# Fitting a helical minibinder to a mixed polar and hydrophobic site on an AP2 domain-containing protein

The site on this AP2 domain-containing protein from Bacillaceae posed a problem of mixed chemistry. Aromatic and aliphatic side chains lay among acidic, basic and amide groups, mostly on loops, so a binder had to cover hydrophobic surface while accommodating the polar groups beside it.

Target sequence: MTSNLYQAKAGDGFKMTGMNRRNSFFSTPKEAVSEALALKEKMDKRYENGIEWDYNGKMTGSTNKMKILRGYLNGDRESVAFYLQIVTVKNQKEKVSVVSPKKPKTVSSKDKEVLNKVIKLLK

Starting binder, 65 residues: SREAVHELFPKILRQFVREIKEVKRKLEEYKGDEEKVRKLEKELEELYQGERIVVREHEEFMAQN

Predicted complex (target, then binder):
Amino acid sequence: MTSNLYQAKAGDGFKMTGMNRRNSFFSTPKEAVSEALALKEKMDKRYENGIEWDYNGKMTGSTNKMKILRGYLNGDRESVAFYLQIVTVKNQKEKVSVVSPKKPKTVSSKDKEVLNKVIKLLK
Amino acid sequence: SREAVHELFPKILRQFVREIKEVKRKLEEYKGDEEKVRKLEKELEELYQGERIVVREHEEFMAQN
Repeated sequence: MTSNLYQAKAGDGFKMTGMNRRNSFFSTPKEAVSEALALKEKMDKRYENGIEWDYNGKMTGSTNKMKILRGYLNGDRESVAFYLQIVTVKNQKEKVSVVSPKKPKTVSSKDKEVLNKVIKLLK
Repeated sequence: SREAVHELFPKILRQFVREIKEVKRKLEEYKGDEEKVRKLEKELEELYQGERIVVREHEEFMAQN
């Protein structure tokens, strides 16, 4: 079976200065989204829930580096954009840490919709 | 330094979150007082503009460093 591996990132749109576990890989998209949602939880705490997440936005980017959700500080689309990203790693032959994801404490119905869309897109 | 900017930038943005939340709270508190609402709306616009300036300056710094 030629399986892909996945990574999760959360960032502020600059040189990926946000949160991730750089050397941690997940075996399924579901696990990567779980990690991304846990990172989102940390970002929400970091910015005192000032990020307004746009659940009506489209997922963009390549299938290898997909931005699955965007948010905006104080809802200001002219300001910095925050995002969650799933990185798909194809044909990884080197030894890597395949790990279990961190889990968010709560998952909203909108977050579950994001998960379901990602699973459909990354099969 | 890049590390100092990475640590400072989130702190500055959090301060804008706090200040904007407070102005929005006051807008609800003084609903119906046209003079206070006008002053608060001006303050809110100035806060959004300040936030955008800080973000632009940070982007320019990161692009050069």

All structures and binding outcomes here were predicted from modelled complexes of target and binder, not measured.

In the starting model, binder helix 1 ran past target R46, Y47, E48 and L73. Helix 2 followed the target loop from N74 to V80, and both helices reached target F14. Each trial edited the best design so far, called the parent, and was compared with it.

## The helix faces opposite target Y47, N74 and V80

In trial 1, swapping in P10D left the design a weaker predicted binder. Binder P10, in helix 1, had rested against target R46 and Y47, and the variant could not be placed reliably on the target. Aspartate might seem a natural partner for arginine, but its short side chain may have brought charge to this surface without the reach to pair well. The starting design remained the parent.

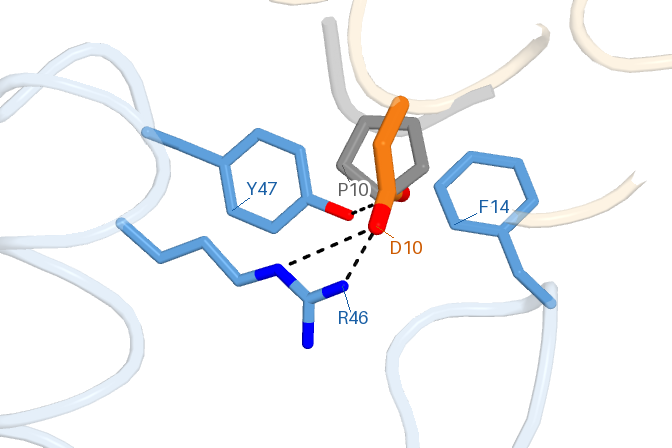
P10D beside target F14, R46 and Y47, with the old side chain in gray, the new one in orange and target residues in blue. Only one of the repeated predictions is pictured each time, with dashes for its possible hydrogen bonds; the text goes by what most predictions agree on, which may be fewer bonds.

For the V55L variant in trial 2, predicted binding persisted about unchanged. Binder V55, in helix 2, had touched target F14 and V80. Leucine kept only V80, and binder E51 lost its hydrogen bond to target S79. The larger side chain appeared to be tolerated without adding anything, and it was not kept.

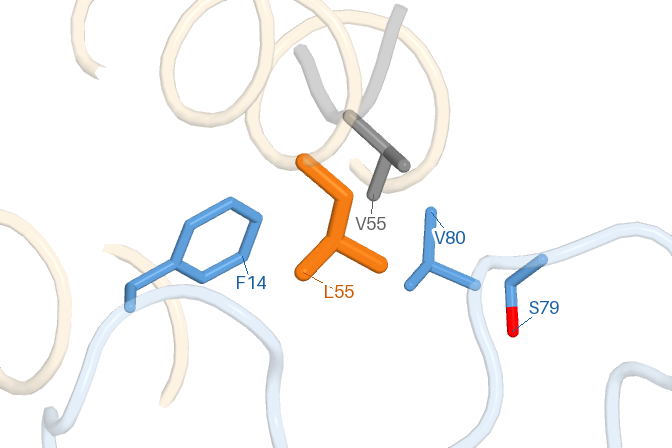
V55L with target F14, S79 and V80.

Under P10F and E51T together, in trial 3, the modelled interaction was disfavoured. Phenylalanine kept the contacts with target R46 and Y47 and added M16. In helix 2, binder E51 had lain against target L73 and hydrogen-bonded to N74 and S79, whereas threonine only grazed L73 and N74. Helix 1 contacts also shifted: binder H6 gained target M16, binder F9 lost target F14, and binder L13 traded target Y47 for F14. The missing hydrogen bonds were a plausible cost, but this trial could not separate the edits, and both were dropped.

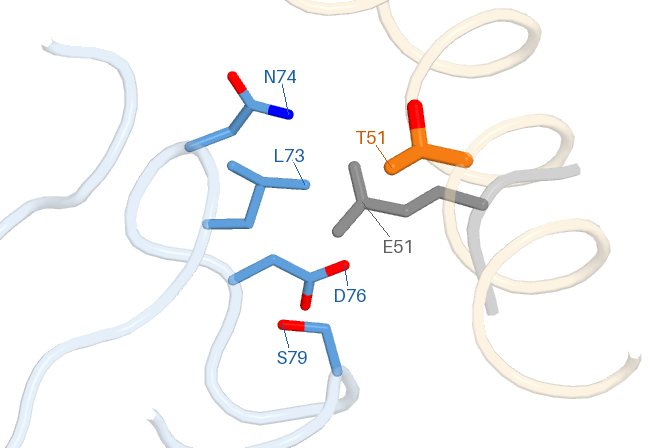
E51T with target L73, N74, D76 and S79.

Carrying E51H, the binder in trial 4 was predicted to bind far worse than the parent. No dependable binding geometry emerged. The edit removed a negative charge near target D76, but the shorter, stiffer histidine probably could not reproduce glutamate's hydrogen bonds to target N74 and S79. Glutamate stayed.

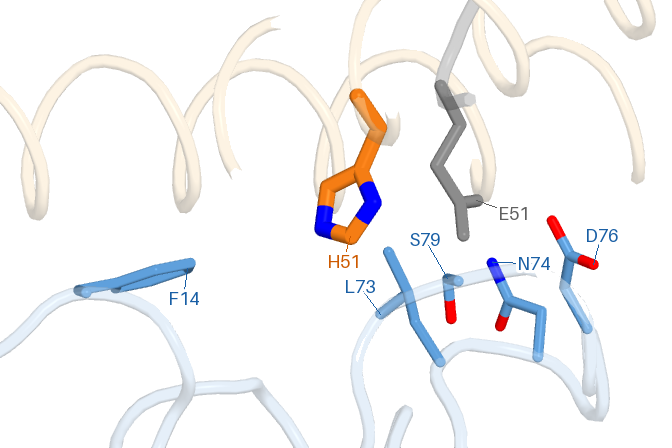
E51H with target F14, L73, N74, D76 and S79.

With P10W and K21Y applied in trial 5, predicted binding was greatly reduced. In the parent, binder P10 met target R46 and Y47, while binder K21, further along helix 1, donated a hydrogen bond to the backbone of target E48. The variant's placement was uncertain. Crowding by tryptophan, loss of the lysine's hydrogen bond, or both could have been responsible, and neither edit was retained.

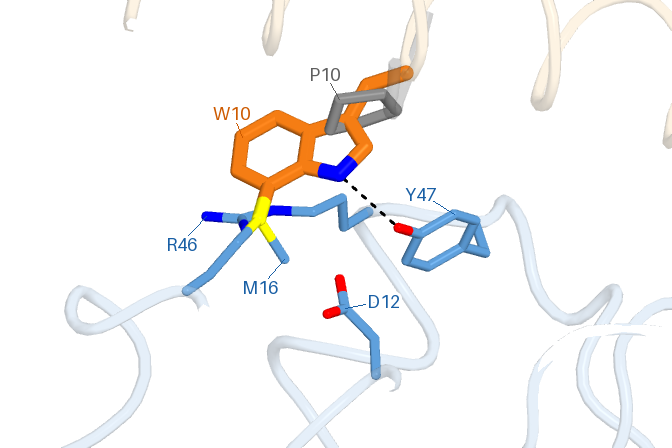
P10W with target D12, M16, R46 and Y47.

## Target F14, the acidic loop and the L73 surface

Swapping in H58K in trial 6 weakened predicted binding. Binder H58, late in helix 2, had leaned on target F14, and the model gave no trustworthy position for the variant. A flat ring may have suited the target's phenyl group better than a flexible, charged chain did. The parent was unchanged.

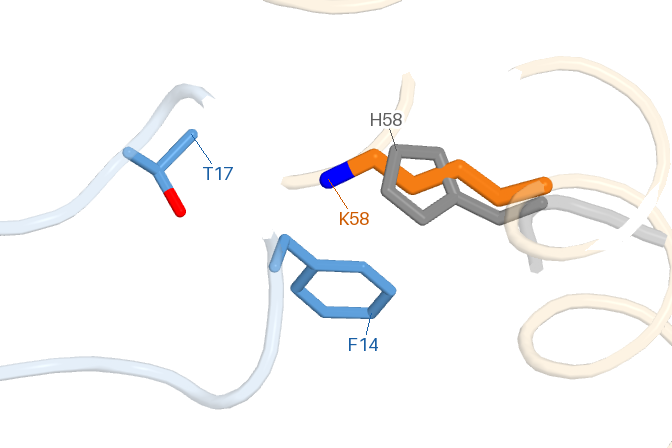
H58K with target F14 and T17.

For the I20N and R52N variant in trial 7, computed binding deteriorated sharply. Binder I20, in helix 1, had contacted target N74, and binder R52, in helix 2, had formed salt bridges with target D76 and E78. The new contacts could not be established. Asparagine is more polar than isoleucine and lacks arginine's charge and reach, so either edit could have contributed. Both were discarded.

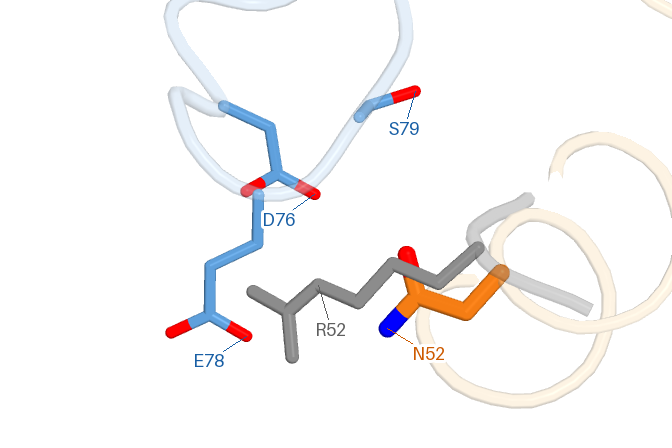
R52N, laid onto the parent's pose, with target D76, E78 and S79.

Under R52P, in trial 8, interaction with the target was predicted to be strongly disfavoured. Again the complex was poorly defined. Proline cannot form salt bridges with target D76 and E78, and it also tends to disrupt a helix. The result fitted a need for a long, positive side chain here, though backbone distortion could equally have explained it. Arginine was retained.

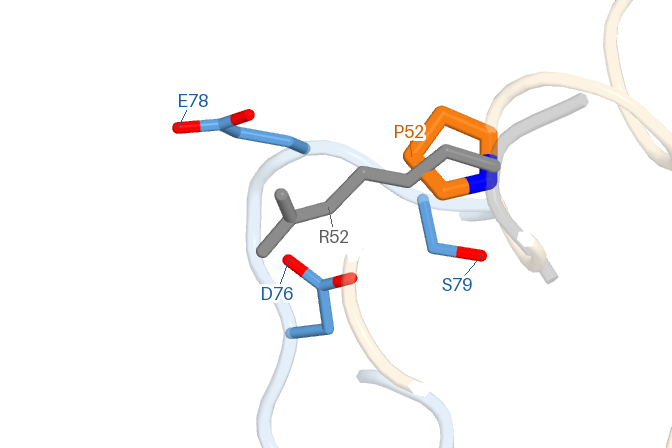
R52P, laid onto the parent's pose, with target D76, E78 and S79.

Carrying L13V and V17L, the binder in trial 9 was expected to bind far worse than the parent. On neighbouring turns of helix 1, L13 had covered target Y47 and L73, and V17 had covered target G50 and L73. The variant found no convincing fit. The exchange preserved the binder's composition, which suggested that shape mattered: valine may have fallen short at position 13, or leucine may have crowded position 17. The pair was dropped.

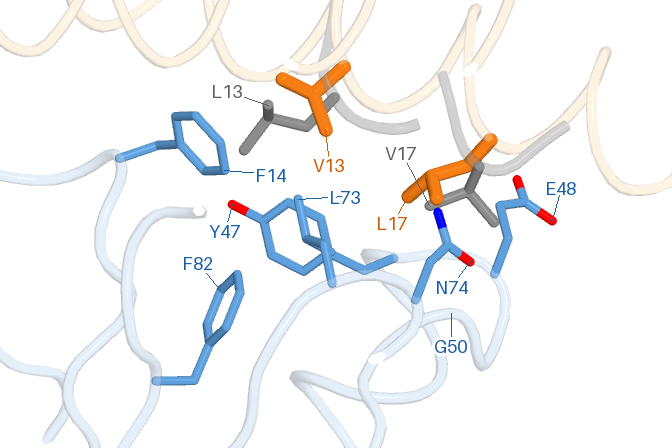
L13V and V17L with target F14, Y47, E48, G50, L73, N74 and F82.

With F9I applied in trial 10, modelled binding was reduced. Binder F9, in helix 1, had sat against target F14, and the isoleucine's contacts were unresolved. A side chain branched close to the backbone may have been a poor substitute for the broad ring, despite being hydrophobic too. The starting design was still the parent.

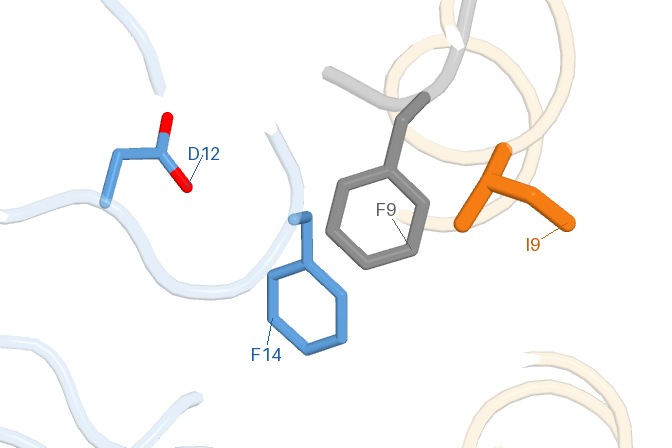
F9I with target D12 and F14.

Swapping in H58F and E59K in trial 11 made the design a stronger predicted binder. Both helix 2 positions touched target F14 before and after, and the new phenylalanine also reached target M16. Elsewhere, binder R14 no longer sat close to the like-charged target R46. Wider hydrophobic coverage was a plausible explanation, but the charge reversal at position 59 could also have helped, so neither edit could be credited alone. This variant became the parent.

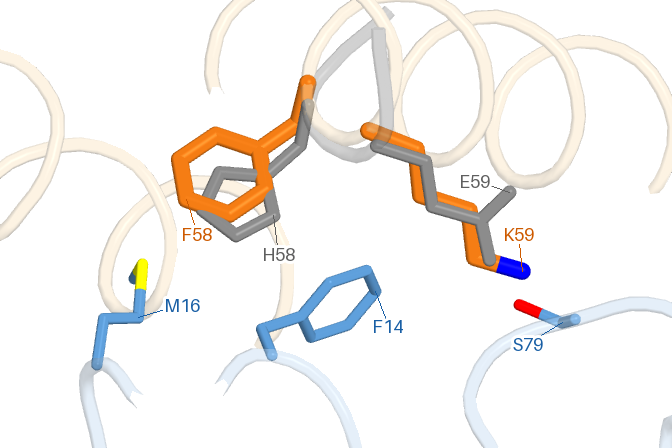
H58F and E59K with target F14, M16 and S79.

## The charges around target Y47 and the V80 contact

For the R18G variant in trial 12, binding was predicted to deteriorate. Binder R18, in helix 1, had lain along target E48 and formed a salt bridge with it, while glycine made no lasting contact. Losing that charge pair probably mattered, and glycine may also have loosened the helix. The edit was not kept.

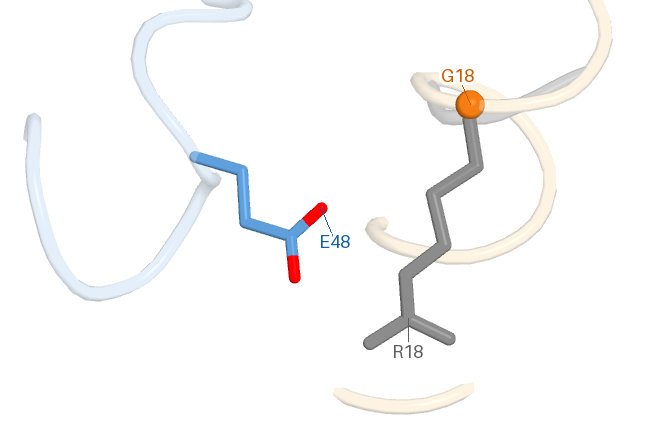
R18G with target E48.

Under V55A, in trial 13, the computed interaction was essentially unaffected. Where valine had pressed against target F14 and V80, alanine only brushed F14, S79 and V80. Binder E51 gained contact with target L73, and binder R52 with target S79, perhaps in compensation. Together with V55L, this suggested that position 55 accepted aliphatic side chains of several sizes. The parent kept valine.

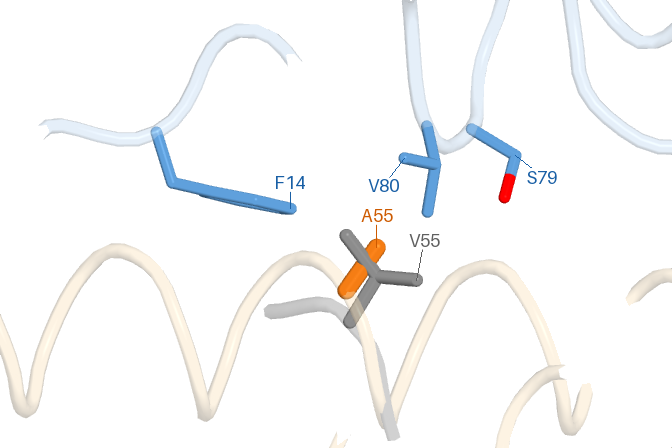
V55A with target F14, S79 and V80.

Carrying P10E, the binder in trial 14 was predicted to bind better than the parent. In this parent the proline contacted target M16. Glutamate instead formed a salt bridge with target R46, although it also approached the like-charged target D12. Binder H6 gained a hydrogen bond to that aspartate, and binder F9 gained contact with target V80.

Glutamate's extra methylene may have supplied the reach that aspartate lacked in trial 1, and glutamate also suits a helix better than aspartate or proline does. The two acids were tested in different parents, however, so the comparison was imperfect. P10E was carried forward.

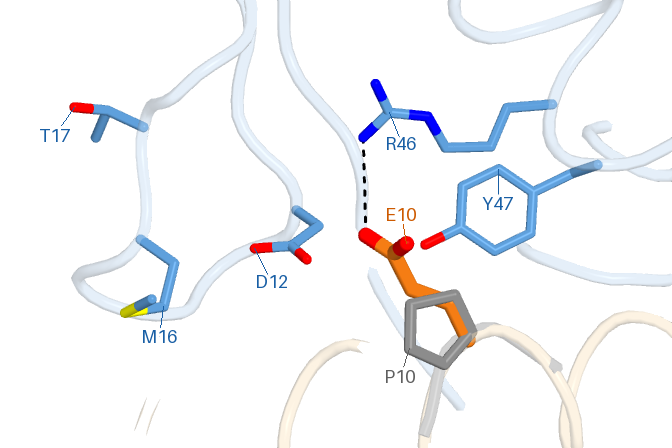
P10E with target D12, M16, T17, R46 and Y47.

## The target N74 loop and the middle of helix 1

With Y48K applied in trial 15, predicted binding was enhanced. Binder Y48, in helix 2, had hydrogen-bonded to the backbone of target N74 and lain against N74 and D76. Lysine held no persistent target contact. Meanwhile, binder H6 moved from target M16 to K15, and binder M62 also lost target M16. These contacts did not explain the gain, although longer-range attraction between lysine and the acidic loop was a possibility. The variant became the parent.

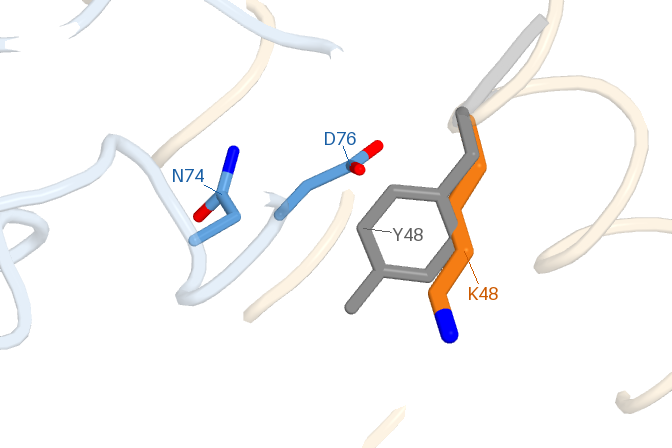
Y48K with target N74 and D76.

Swapping in E51T alone in trial 16 left the design a far weaker predicted binder. Glutamate's hydrogen bonds to target N74 and S79 gave way to glancing contacts with L73 and N74. Among other shifts, binder L13 lost target V80, and binder R14 exchanged target Y47 for E48. This trial isolated an edit that had been paired in trial 3. Taken with E51H, it suggested that the position needed glutamate's reach and its hydrogen-bond acceptors. The parent stood.

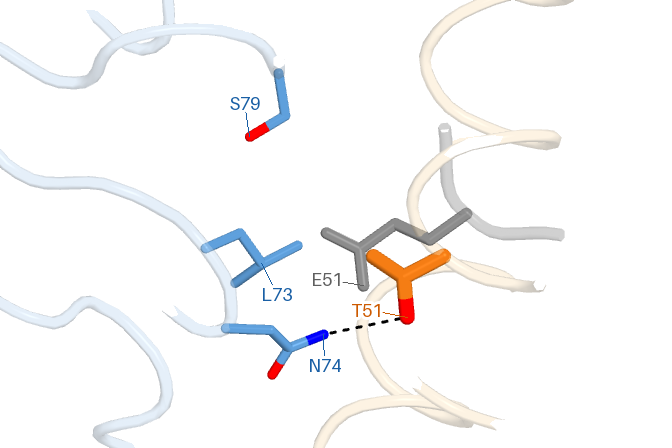
E51T with target L73, N74 and S79.

For the L13F and R14H variant in trial 17, modelled binding deteriorated severely. Binder L13 had nestled among target Y47, L73 and V80, while binder R14 lay along target R46 and Y47. The variant gave no reliable arrangement to inspect. Phenylalanine may have overfilled the leucine's space, or histidine may have lacked arginine's long contact surface. Neither edit was adopted.

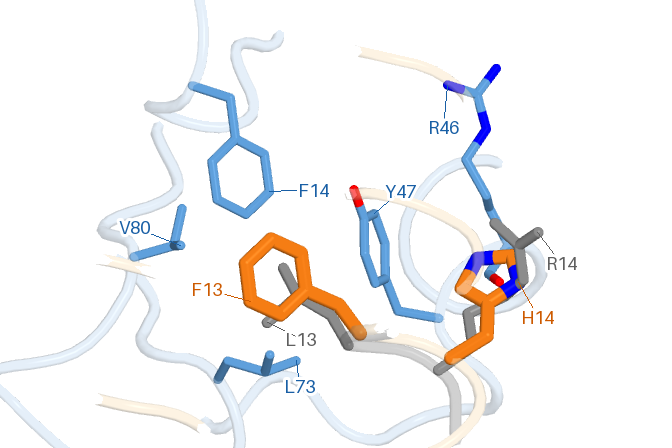
L13F and R14H with target F14, R46, Y47, L73 and V80.

## The whole interface

The best design was the one from trial 15, carrying P10E, Y48K, H58F and E59K. It was predicted to bind far better than the starting design, and its interface was modelled with confidence.

Final sequence: SREAVHELFEKILRQFVREIKEVKRKLEEYKGDEEKVRKLEKELEELKQGERIVVREFKEFMAQN

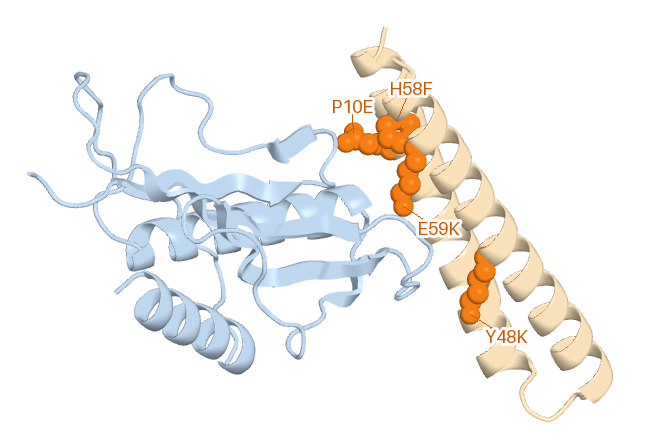
The final complex, with the target in pale blue, the binder in pale orange and the side chains that differ from the start as orange spheres.

On binder helix 1, the predictions favoured a hydrophobic strip of aromatic F9 and aliphatic L13 and V17, together covering target Y47, G50, L73 and V80. Beside it they favoured long, complementary charges, with binder E10 facing target R46 and binder R18 facing target E48. Binder R14, I20 and K21 added contacts, but like L13 and V17 they were edited only in pairs, so their individual importance remained uncertain.

On helix 2, the predictions favoured glutamate at position 51 to hydrogen-bond with target N74 and S79, and arginine at 52 to pair with target D76 and E78. Phenylalanine at 58 and lysine at 59 were favoured together over target F14. Lysine was preferred to tyrosine at 48 despite making no steady contact, and position 55 accepted alanine, valine or leucine.

The predictions argued against shortening the side chains that reached polar partners, using aspartate at binder position 10, putting isoleucine at 9 or lysine at 58, reshaping the middle of the hydrophobic strip, and replacing the salt-bridging arginines with glycine or proline.